A tryptophan on a protein surface

A broad, flat tryptophan is the most distinctive feature of the surface this tutorial explores. It belongs to an acyl-CoA thioesterase from Actinomycetota, one of a family of enzymes that split acyl-CoA into a free fatty acid and coenzyme A. The sequence used here may be one domain of the full protein.

Target sequence: MAFHYQFRPRYIDCDAQKVMHNANYLAYVDDAVDCFFRSRLGGFEEVGFDAMVKKATVEWQAPARMHDIVDCDVRISRWGNTSFDVEVVGTIHGEPCFTAFVVNVSTTPGAPVPTPVPEHVRAALSE

The tryptophan is W60, at the end of a strand that runs from V53 and carries two lysines, K54 and K55. Beside the strand lie a helix containing N22, A23 and L26, and loops containing D15, Q17, V19, H21, P63 and R65. The site therefore mixes greasy patches with positive charge.

The binder is a minibinder of 67 residues.

Starting binder sequence: SKEEVIRLLEEAIEKAKGPEMEGFFKSALEFMVAHEPSEEQLALARDNVRKYLETGEFSFTMTIDFQ

The predicted pose of the binder on its target:
Amino acid sequence: MAFHYQFRPRYIDCDAQKVMHNANYLAYVDDAVDCFFRSRLGGFEEVGFDAMVKKATVEWQAPARMHDIVDCDVRISRWGNTSFDVEVVGTIHGEPCFTAFVVNVSTTPGAPVPTPVPEHVRAALSE
Amino acid sequence: SKEEVIRLLEEAIEKAKGPEMEGFFKSALEFMVAHEPSEEQLALARDNVRKYLETGEFSFTMTIDFQ
Repeated sequence: MAFHYQFRPRYIDCDAQKVMHNANYLAYVDDAVDCFFRSRLGGFEEVGFDAMVKKATVEWQAPARMHDIVDCDVRISRWGNTSFDVEVVGTIHGEPCFTAFVVNVSTTPGAPVPTPVPEHVRAALSE
Repeated sequence: SKEEVIRLLEEAIEKAKGPEMEGFFKSALEFMVAHEPSEEQLALARDNVRKYLETGEFSFTMTIDFQ
């Protein structure tokens, strides 16, 4: 089941022509992925899980403009042992805007050391 | 090369159809100048920009490695 997220580019996100800067998509993508994790896992302390972003790729089909409403669908697109990929697909009024692919590494809180994805985390993010 | 991609982006900015595409390519140029993209990332960017210049068909790809 996909997780839904929505954002609206603000003045600070855009250039003088009211077009969203390429780099500012990543902040929203990161927030979308964080919201997805929080919605499926609850409190971070109780779960004993953390994730680090290793790589993010954004493929654009159309630029977003200031005050557009960007609808995003978030899902896991690949499971590895210590890594997993999150896909974020953004649309504006149903028309393609971007697709982002975020490679995450599973870690324990406070330690940037790759660890196997806990089974309860894998199950929760796969729902 | 990075320099070739920058030149292509500058041409795309000049030839952009409308303010949305002009702004998009300016932002992409800023990104390329500020970062050290891999050869694969440069190849993707080059192909995307050349395709736009040749056909008007838009697509663009950006990758950031966080290591």

In its modelled complex, the second helix of the binder brings M21, F24 and S27 to the target, with E20 in the loop just before it. Near the end of the chain, F58 leads into a strand, residues 60 to 66, that lies along the target strand and forms backbone hydrogen bonds with it.

The structures here are computed, and every change in binding is a model's forecast, not a laboratory observation. Each mutant below is built from the reference, meaning the best design so far, and is compared with it. At first, the reference is the starting binder.

Mutant 1. Does combining the substitutions E20I and Q67R render the binder less effective at binding the target? Result: No; it is predicted to be about equally effective, so the reference stays as it is. In the reference, binder E20 packs against target V19 and R65 and forms a salt bridge with R65, while Q67 only grazes target K54. For the mutant, the model offers no trustworthy placement, so there are no new contacts to read. Isoleucine has no charge to offer R65, yet no penalty appears, and the contacts don't explain why.

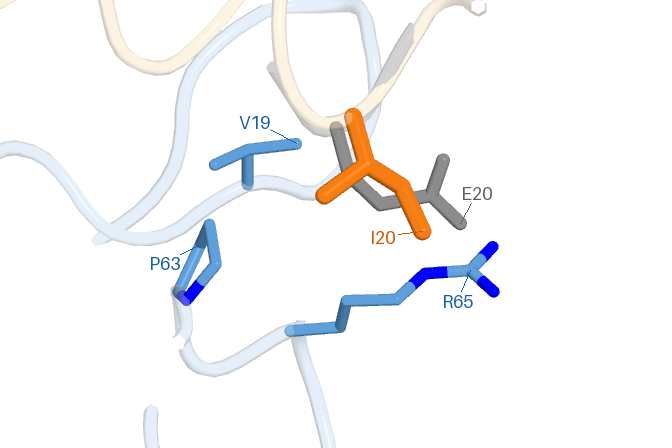
Close-up of E20I, with the old side chain in gray, the new one in orange and target residues V19, P63 and R65 in blue. Dashes in these pictures mark polar contacts in a single prediction; a bond that most other predictions lack is treated as absent in the text.

Mutant 2. Might the L8E, L9I variant be expected to bind the target more poorly? Result: No; it should bind far better, according to the prediction. Both positions are on the binder's first helix, and neither steadily contacts the target before or after. The differences appear elsewhere: A28 now packs on target N22 and makes a backbone hydrogen bond to it, and F31 reaches target A23. In exchange, E20 loses its packing on R65, M21 its packing on P63, and I64 its packing on L26. Any benefit from the substitutions is presumably indirect, and the two can't be separated. The reference now carries E8 and I9.

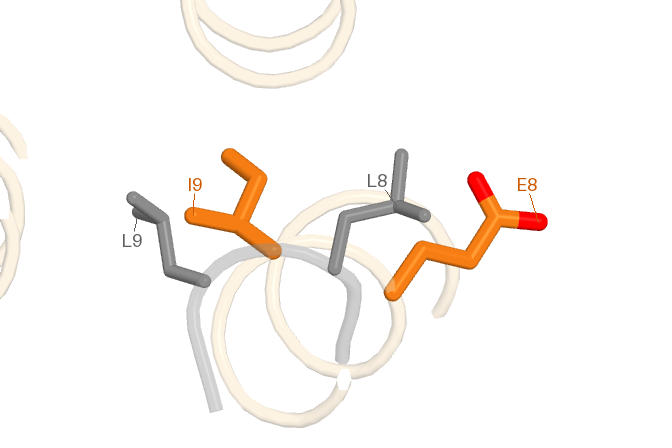
Close-up of L8E and L9I, with the old binder laid onto the new pose and no target residue close enough to be drawn.

Mutant 3. Is the variant with E20D, S27I and I64F an improvement over the reference for binding the target? Result: No, it's predicted to be a large step backward, and the reference is kept. D20 still pairs its negative charge with target R65 but no longer packs on Q17 or V19. F64 gains packing on target L26 and keeps its backbone hydrogen bond with A56. At position 27, on the second helix, the serine's hydrogen bonds to target H21 and N22 vanish, and isoleucine merely packs on H21. Nearby, A28 loses both its contacts with N22. One plausible cost is that isoleucine's side chain cannot hydrogen bond, though three substitutions share the blame.

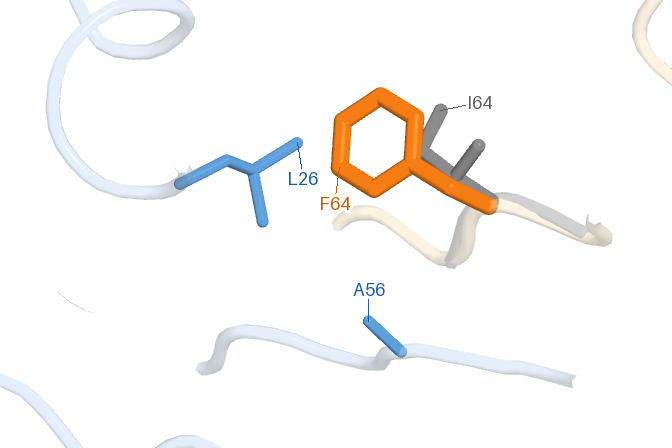
Close-up of I64F, with target residues L26 and A56.

Mutant 4. Before I put V49I with D65E on the order sheet, tell me: does the pair hurt binding to the target? Result: No, it is predicted to help, by a plain margin. Position 49 is on the binder's third helix and has no steady target contact with either residue. Position 65 is on the strand, where aspartate packs on target K55 and glutamate does the same. Both are negatively charged, which suits a lysine, but the listed contacts are unchanged and don't explain the gain. The reference now also carries I49 and E65.

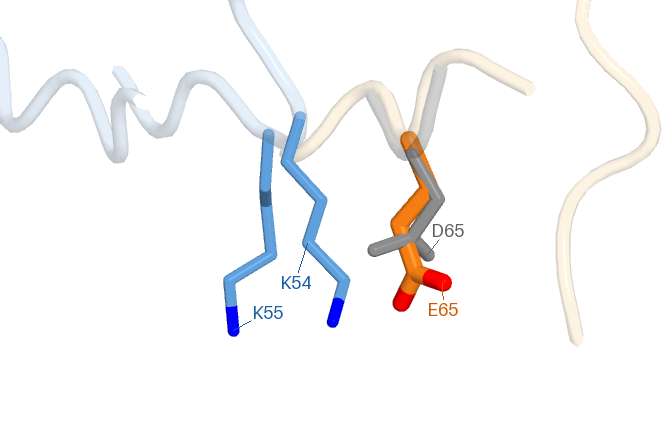
Close-up of D65E, with target residues K54 and K55.

Mutant 5. Does the combination of M21I, F24L and E65R render the binder less effective at binding the target? Result: Yes, much less effective by prediction, so the reference is unchanged. Before the substitutions, F24 on the second helix packs on target N22, W60 and P63, M21 lightly touches P63, and E65 lies against K55. Afterward, the model cannot settle on a reliable complex. A likely contributor is E65R, which would set a positive charge near the positive K55, but the other two substitutions could matter as much.

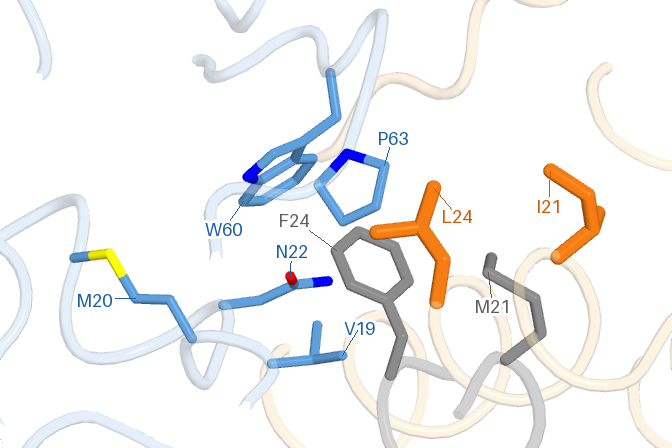
Close-up of F24L and M21I, with target residues V19, M20, N22, W60 and P63.

Mutant 6. Might the F24Q, F60Y variant be expected to bind the target more poorly? Result: Yes, far poorer binding is expected, and the reference stays. Both phenylalanines pack on target W60: F24 from the helix, where it also meets N22 and P63, and F60 from the strand, where its backbone also hydrogen bonds with the backbone of W60. No dependable pose emerges for the mutant. Glutamine is polar and has no ring, so it is probably a poor replacement beside W60 and P63. The contribution of F60Y remains unknown.

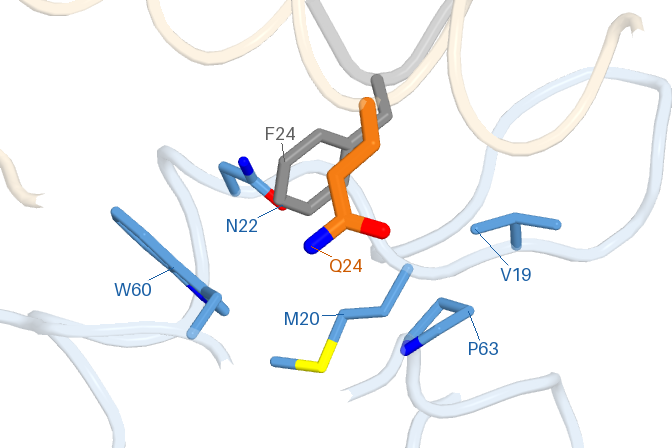
Close-up of F24Q, with target residues V19, M20, N22, W60 and P63.

Mutant 7. Is the F60M, E65L variant an improvement over the reference for binding the target? Result: No, it's a large step backward in the prediction, and nothing is carried forward. The reference places the ring of F60 on target W60 and the acid of E65 on K55. With both replaced, the interface can no longer be modelled with confidence. Methionine is greasy but not aromatic, so losing the ring beside W60 may be part of the cost. Leucine also removes the charge facing K55, and this mutant can't tell the two effects apart.

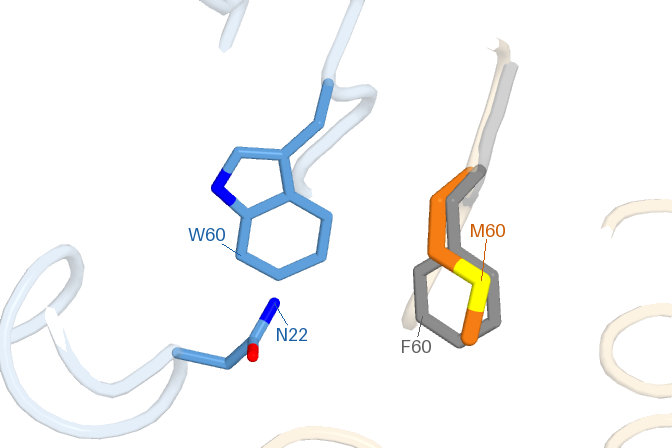
Close-up of F60M, with target residues N22 and W60.

Mutant 8. Before I put E20P, G23S and K51N on the order sheet, tell me: do they hurt binding to the target? Result: Yes, binding is predicted to suffer, plainly though not drastically, and the reference stands. P20 keeps its packing on target V19 but loses Q17 and the salt bridge with R65. S23, on the second helix, gains a hydrogen bond to target D15, and M21 gains packing on P63. Position 51 has no steady target contact either way. The lost charge pair may contribute, but mutant 1 also gives up that charge with no predicted penalty, so it is not a full explanation.

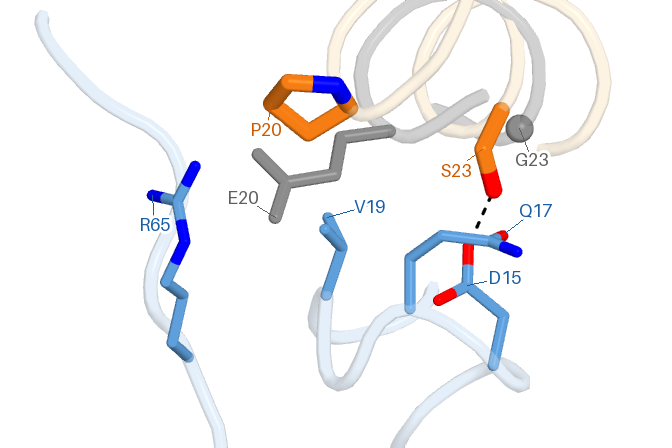
Close-up of E20P and G23S, with target residues D15, Q17, V19 and R65.

Mutant 9. Does pairing F24L with F60Y render the binder less effective at binding the target? Result: Yes, the prediction is for a much less effective binder, and the reference is retained. These are the two phenylalanines that pack on target W60, F24 also covering N22 and P63. Again, no pose is firm enough to show what the new side chains do. Leucine is greasy, as phenylalanine is, but lacks a ring, which hints that grease alone may not be enough at position 24. Tyrosine keeps the ring and adds a polar hydroxyl, so its share of the loss stays open.

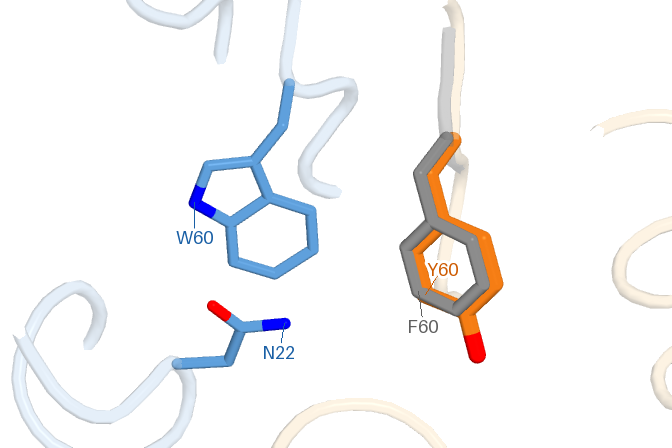
Close-up of F60Y, with target residues N22 and W60.

Mutant 10. Might the F58H, F60M variant be expected to bind the target more poorly? Result: Yes, much poorer binding is expected, and the reference doesn't change. In the reference, F58 sits in the loop before the strand and packs on target W60, Q61, A62 and P63, while F60 packs on W60 and pairs with its backbone. The mutant yields no convincing interface. Histidine is more polar than phenylalanine and may suit this largely greasy patch less well, but F60M could equally be responsible.

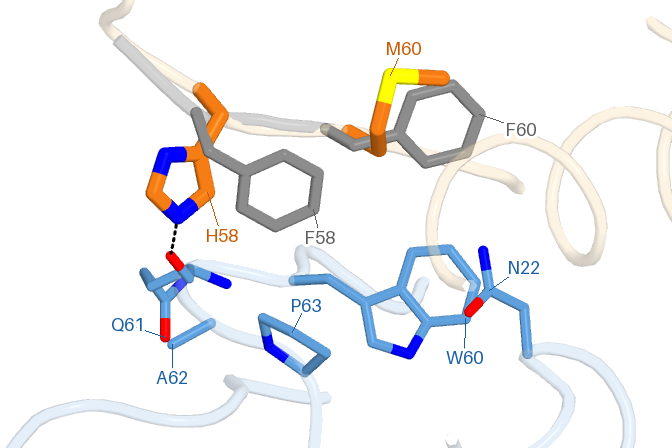
Close-up of F58H and F60M, with target residues N22, W60, Q61, A62 and P63.

Mutant 11. Is the P19K, F58V variant an improvement over the reference for binding the target? Result: Yes, a plain improvement is predicted. The contacts make this surprising. K19 only brushes target Q17, where proline packed on it, and V58 holds on to Q61 and A62 but gives up W60 and P63. Elsewhere, M21 gains packing on P63 and S27 on H21, while F24 loses P63 and A28 loses its backbone hydrogen bond to N22. These mixed changes don't clearly account for the gain, nor do they show which substitution brings it. The reference takes on K19 and V58.

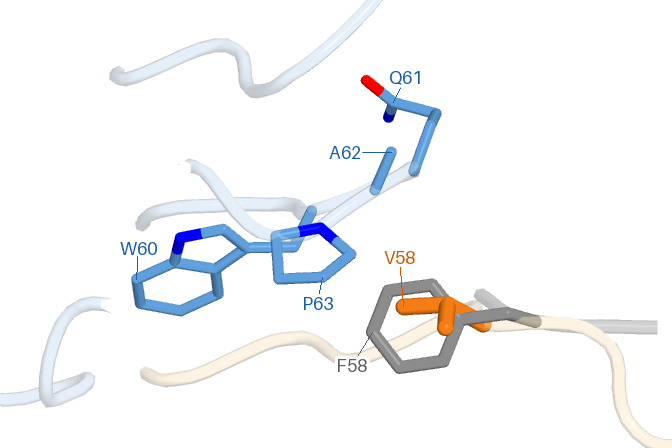
Close-up of F58V, with target residues W60, Q61, A62 and P63.

Mutant 12. Before I put G18Y and M62V on the order sheet, tell me: do they hurt binding to the target? Result: Yes, binding is predicted to suffer badly, so the reference is kept. G18, in the loop before the second helix, barely meets target Q17. M62, on the strand, does more: its side chain packs on target N22 and W60, and its backbone hydrogen bonds with that of V58. The mutant has no reliable pose. Valine is shorter than methionine and may cover less of N22 and W60, but the bulky tyrosine in place of glycine is also a suspect.

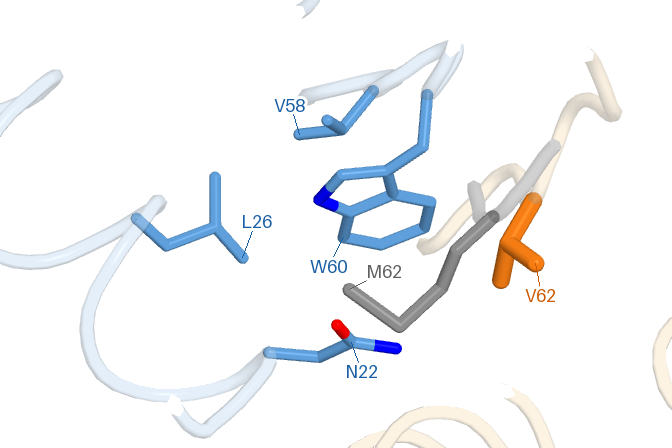
Close-up of M62V, with target residues N22, L26, V58 and W60.

Mutant 13. Does the set A45M, K51H and V58F render the binder less effective at binding the target? Result: No, more effective, by a plain predicted margin. Positions 45 and 51, on the third helix, have no steady target contact before or after. At position 58, phenylalanine packs on target W60, Q61, A62 and P63, whereas valine reached only Q61 and A62. The larger aromatic side chain probably helps by covering more of this patch, though the helix substitutions may also contribute. The reference now has M45, H51 and F58, the last being the residue it started with.

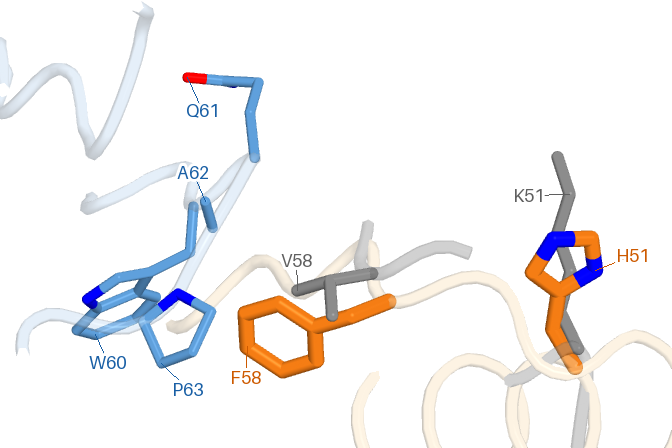
Close-up of V58F and K51H, with target residues W60, Q61, A62 and P63.

Mutant 14. Might the M21F, M62L variant be expected to bind the target more poorly? Result: Yes, far poorer binding is expected, and the reference remains. M21 packs on target V19 and P63 from the helix, and M62 packs on N22 and W60 from the strand. The model finds no dependable arrangement once both are replaced. The new side chains are as greasy as the old, so shape or size may be what matters here, but the pair doesn't reveal which position is the more sensitive.

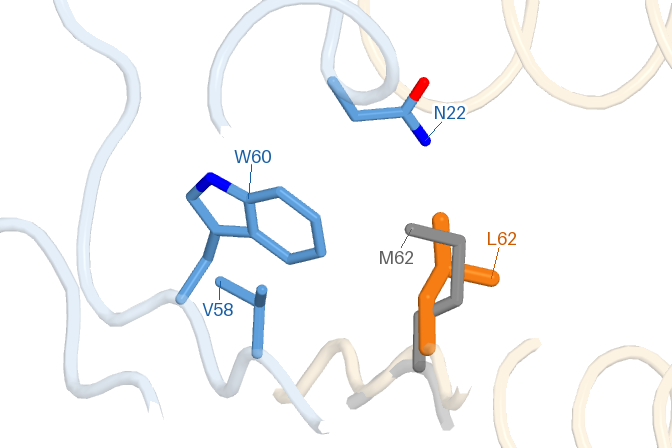
Close-up of M62L, with target residues N22, V58 and W60.

Mutant 15. Is the E20Q, F66Y variant an improvement over the reference for binding the target? Result: No, it's a big step backward by prediction, and neither substitution is kept. Q20 only skims target Q17, V19 and R65, and the salt bridge with R65 is gone. Y66, near the end of the strand, still packs on V53 and K54 and keeps its backbone hydrogen bond with K54, but loses K55. F24 gains packing on V19. Neutral glutamine can't replace the charge pair, which may be part of the loss; mutant 1 again warns against calling it the whole story.

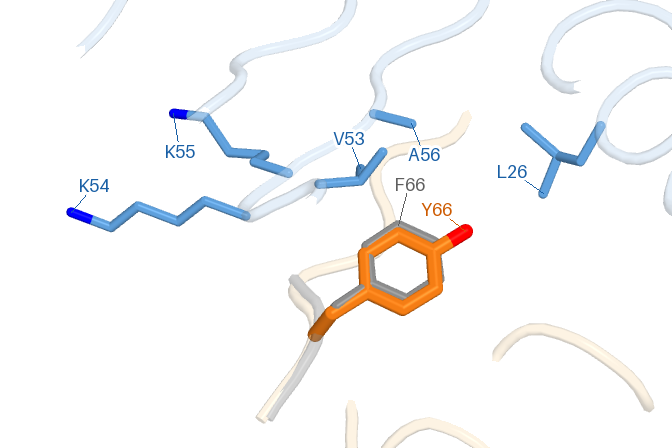
Close-up of F66Y, with target residues L26, V53, K54, K55 and A56.

Mutant 16. Before I put S1G, M21A and F31L on the order sheet, tell me: do they hurt binding to the target? Result: Yes, a severe loss of binding is predicted, and the reference holds. S1 has no steady target contact, and neither does its replacement. A21 loses the packing on target V19 and P63, and L31 barely touches A23 and no longer packs on L26. S27 also loses its packing on H21 and its hydrogen bond to the backbone of N22. E20 trades V19 for P63 and R65, and F24 gains V19. Smaller side chains at 21 and 31 probably leave greasy surface uncovered, though their shares can't be divided.

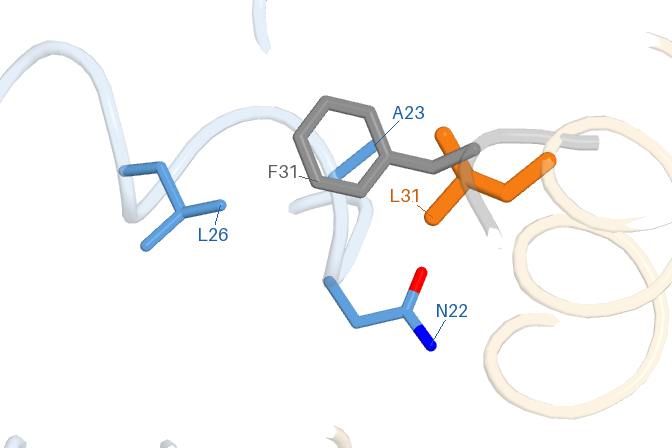
Close-up of F31L, with target residues N22, A23 and L26.

Mutant 17. Does the set M21A, H35Y and N48Q render the binder less effective at binding the target? Result: Yes, far less effective in the prediction, so the reference carries on. Neither position 35, on the second helix, nor position 48, on the third, has a steady target contact before or after. The only direct contacts lost are those of M21 with target V19 and P63, which alanine is probably too small to maintain. That points toward M21 without proving it, since the other two could act indirectly.

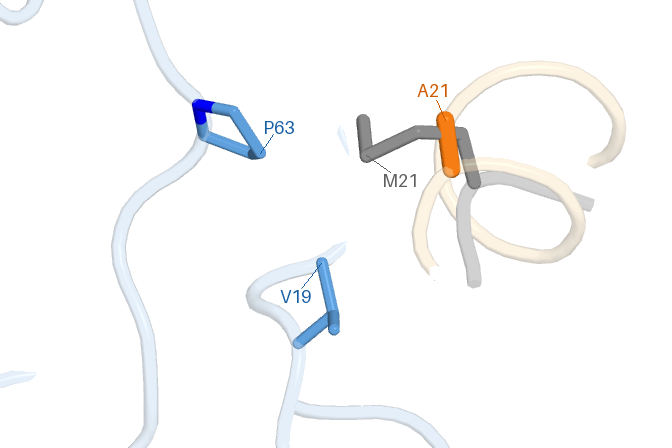
Close-up of M21A, with target residues V19 and P63.

Mutant 18. Might the T61K, M62F variant be expected to bind the target more poorly? Result: Yes, much poorer binding is expected, and the reference is unchanged. K61 packs on target T57 as well as E59, the residue that T61 already met. F62 keeps its backbone hydrogen bond with V58 but loses the packing on N22 and W60. Around them, E20 swaps V19 for R65, F24 swaps N22 for P63, and S27 swaps its packing on H21 for a hydrogen bond to N22. The rigid ring of phenylalanine may not fit where flexible methionine does, but T61K can't be excluded.

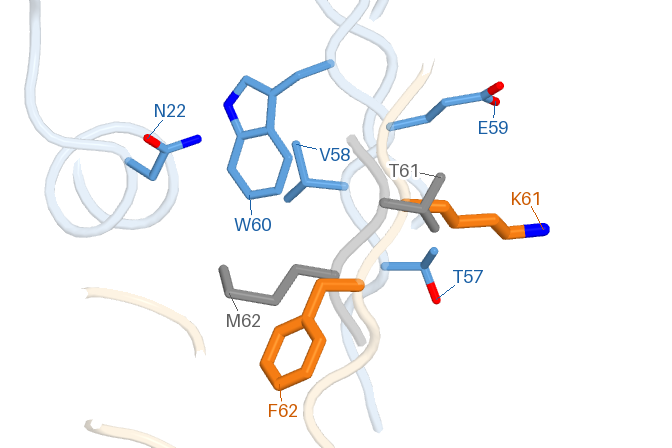
Close-up of M62F and T61K, with target residues N22, T57, V58, E59 and W60.

The best design overall is therefore mutant 13. It differs from the starting binder by L8E, L9I, P19K, A45M, V49I, K51H and D65E, and it is predicted to bind far better.

Final binder sequence: SKEEVIREIEEAIEKAKGKEMEGFFKSALEFMVAHEPSEEQLALMRDNIRHYLETGEFSFTMTIEFQ

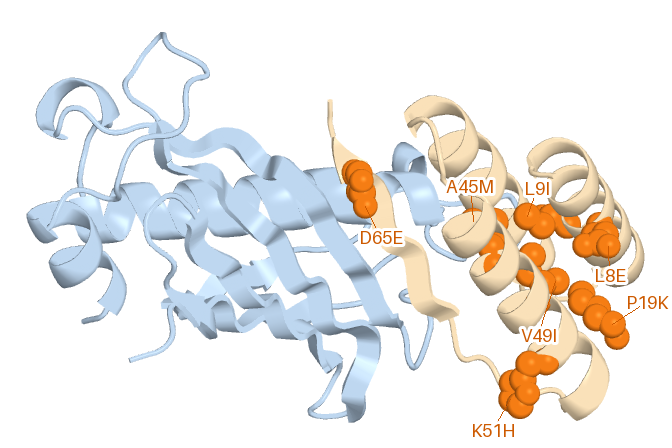
The whole final complex, with the target in pale blue, the binder in pale orange and the side chains that differ from the start as orange spheres.

What does this target want from a binder? Around target W60, the predictions favor greasy side chains, with phenylalanine at binder positions 24, 58 and 60. Every mutant that changes F24 or F60 falls far behind, though always with other substitutions present. Position 58 is more forgiving: valine appears in one improved design, and phenylalanine returns in a better one.

Methionine is favored at 21 and 62. Isoleucine, phenylalanine and alanine at 21, and valine, leucine and phenylalanine at 62, all appear only in much weaker mutants. Being greasy is evidently not enough, but none of these substitutions was tested alone.

Facing target K55, an acid at position 65 is the sensible choice, and arginine or leucine there is best avoided. E20 can pair with target R65, but its value is uncertain, because one mutant without it holds level. S27 offers hydrogen bonds near H21 and N22, and F31 and F66 add greasy contact; the single mutant that changes each of them does far worse, always in company.

The strand's backbone hydrogen bonds, from position 60 to 66, are worth preserving, but mutants 3, 15 and 18 show that keeping one at the substituted position doesn't rescue a design. Finally, residues away from the interface deserve attention: the largest predicted gain comes with L8E and L9I, which never steadily touch the target.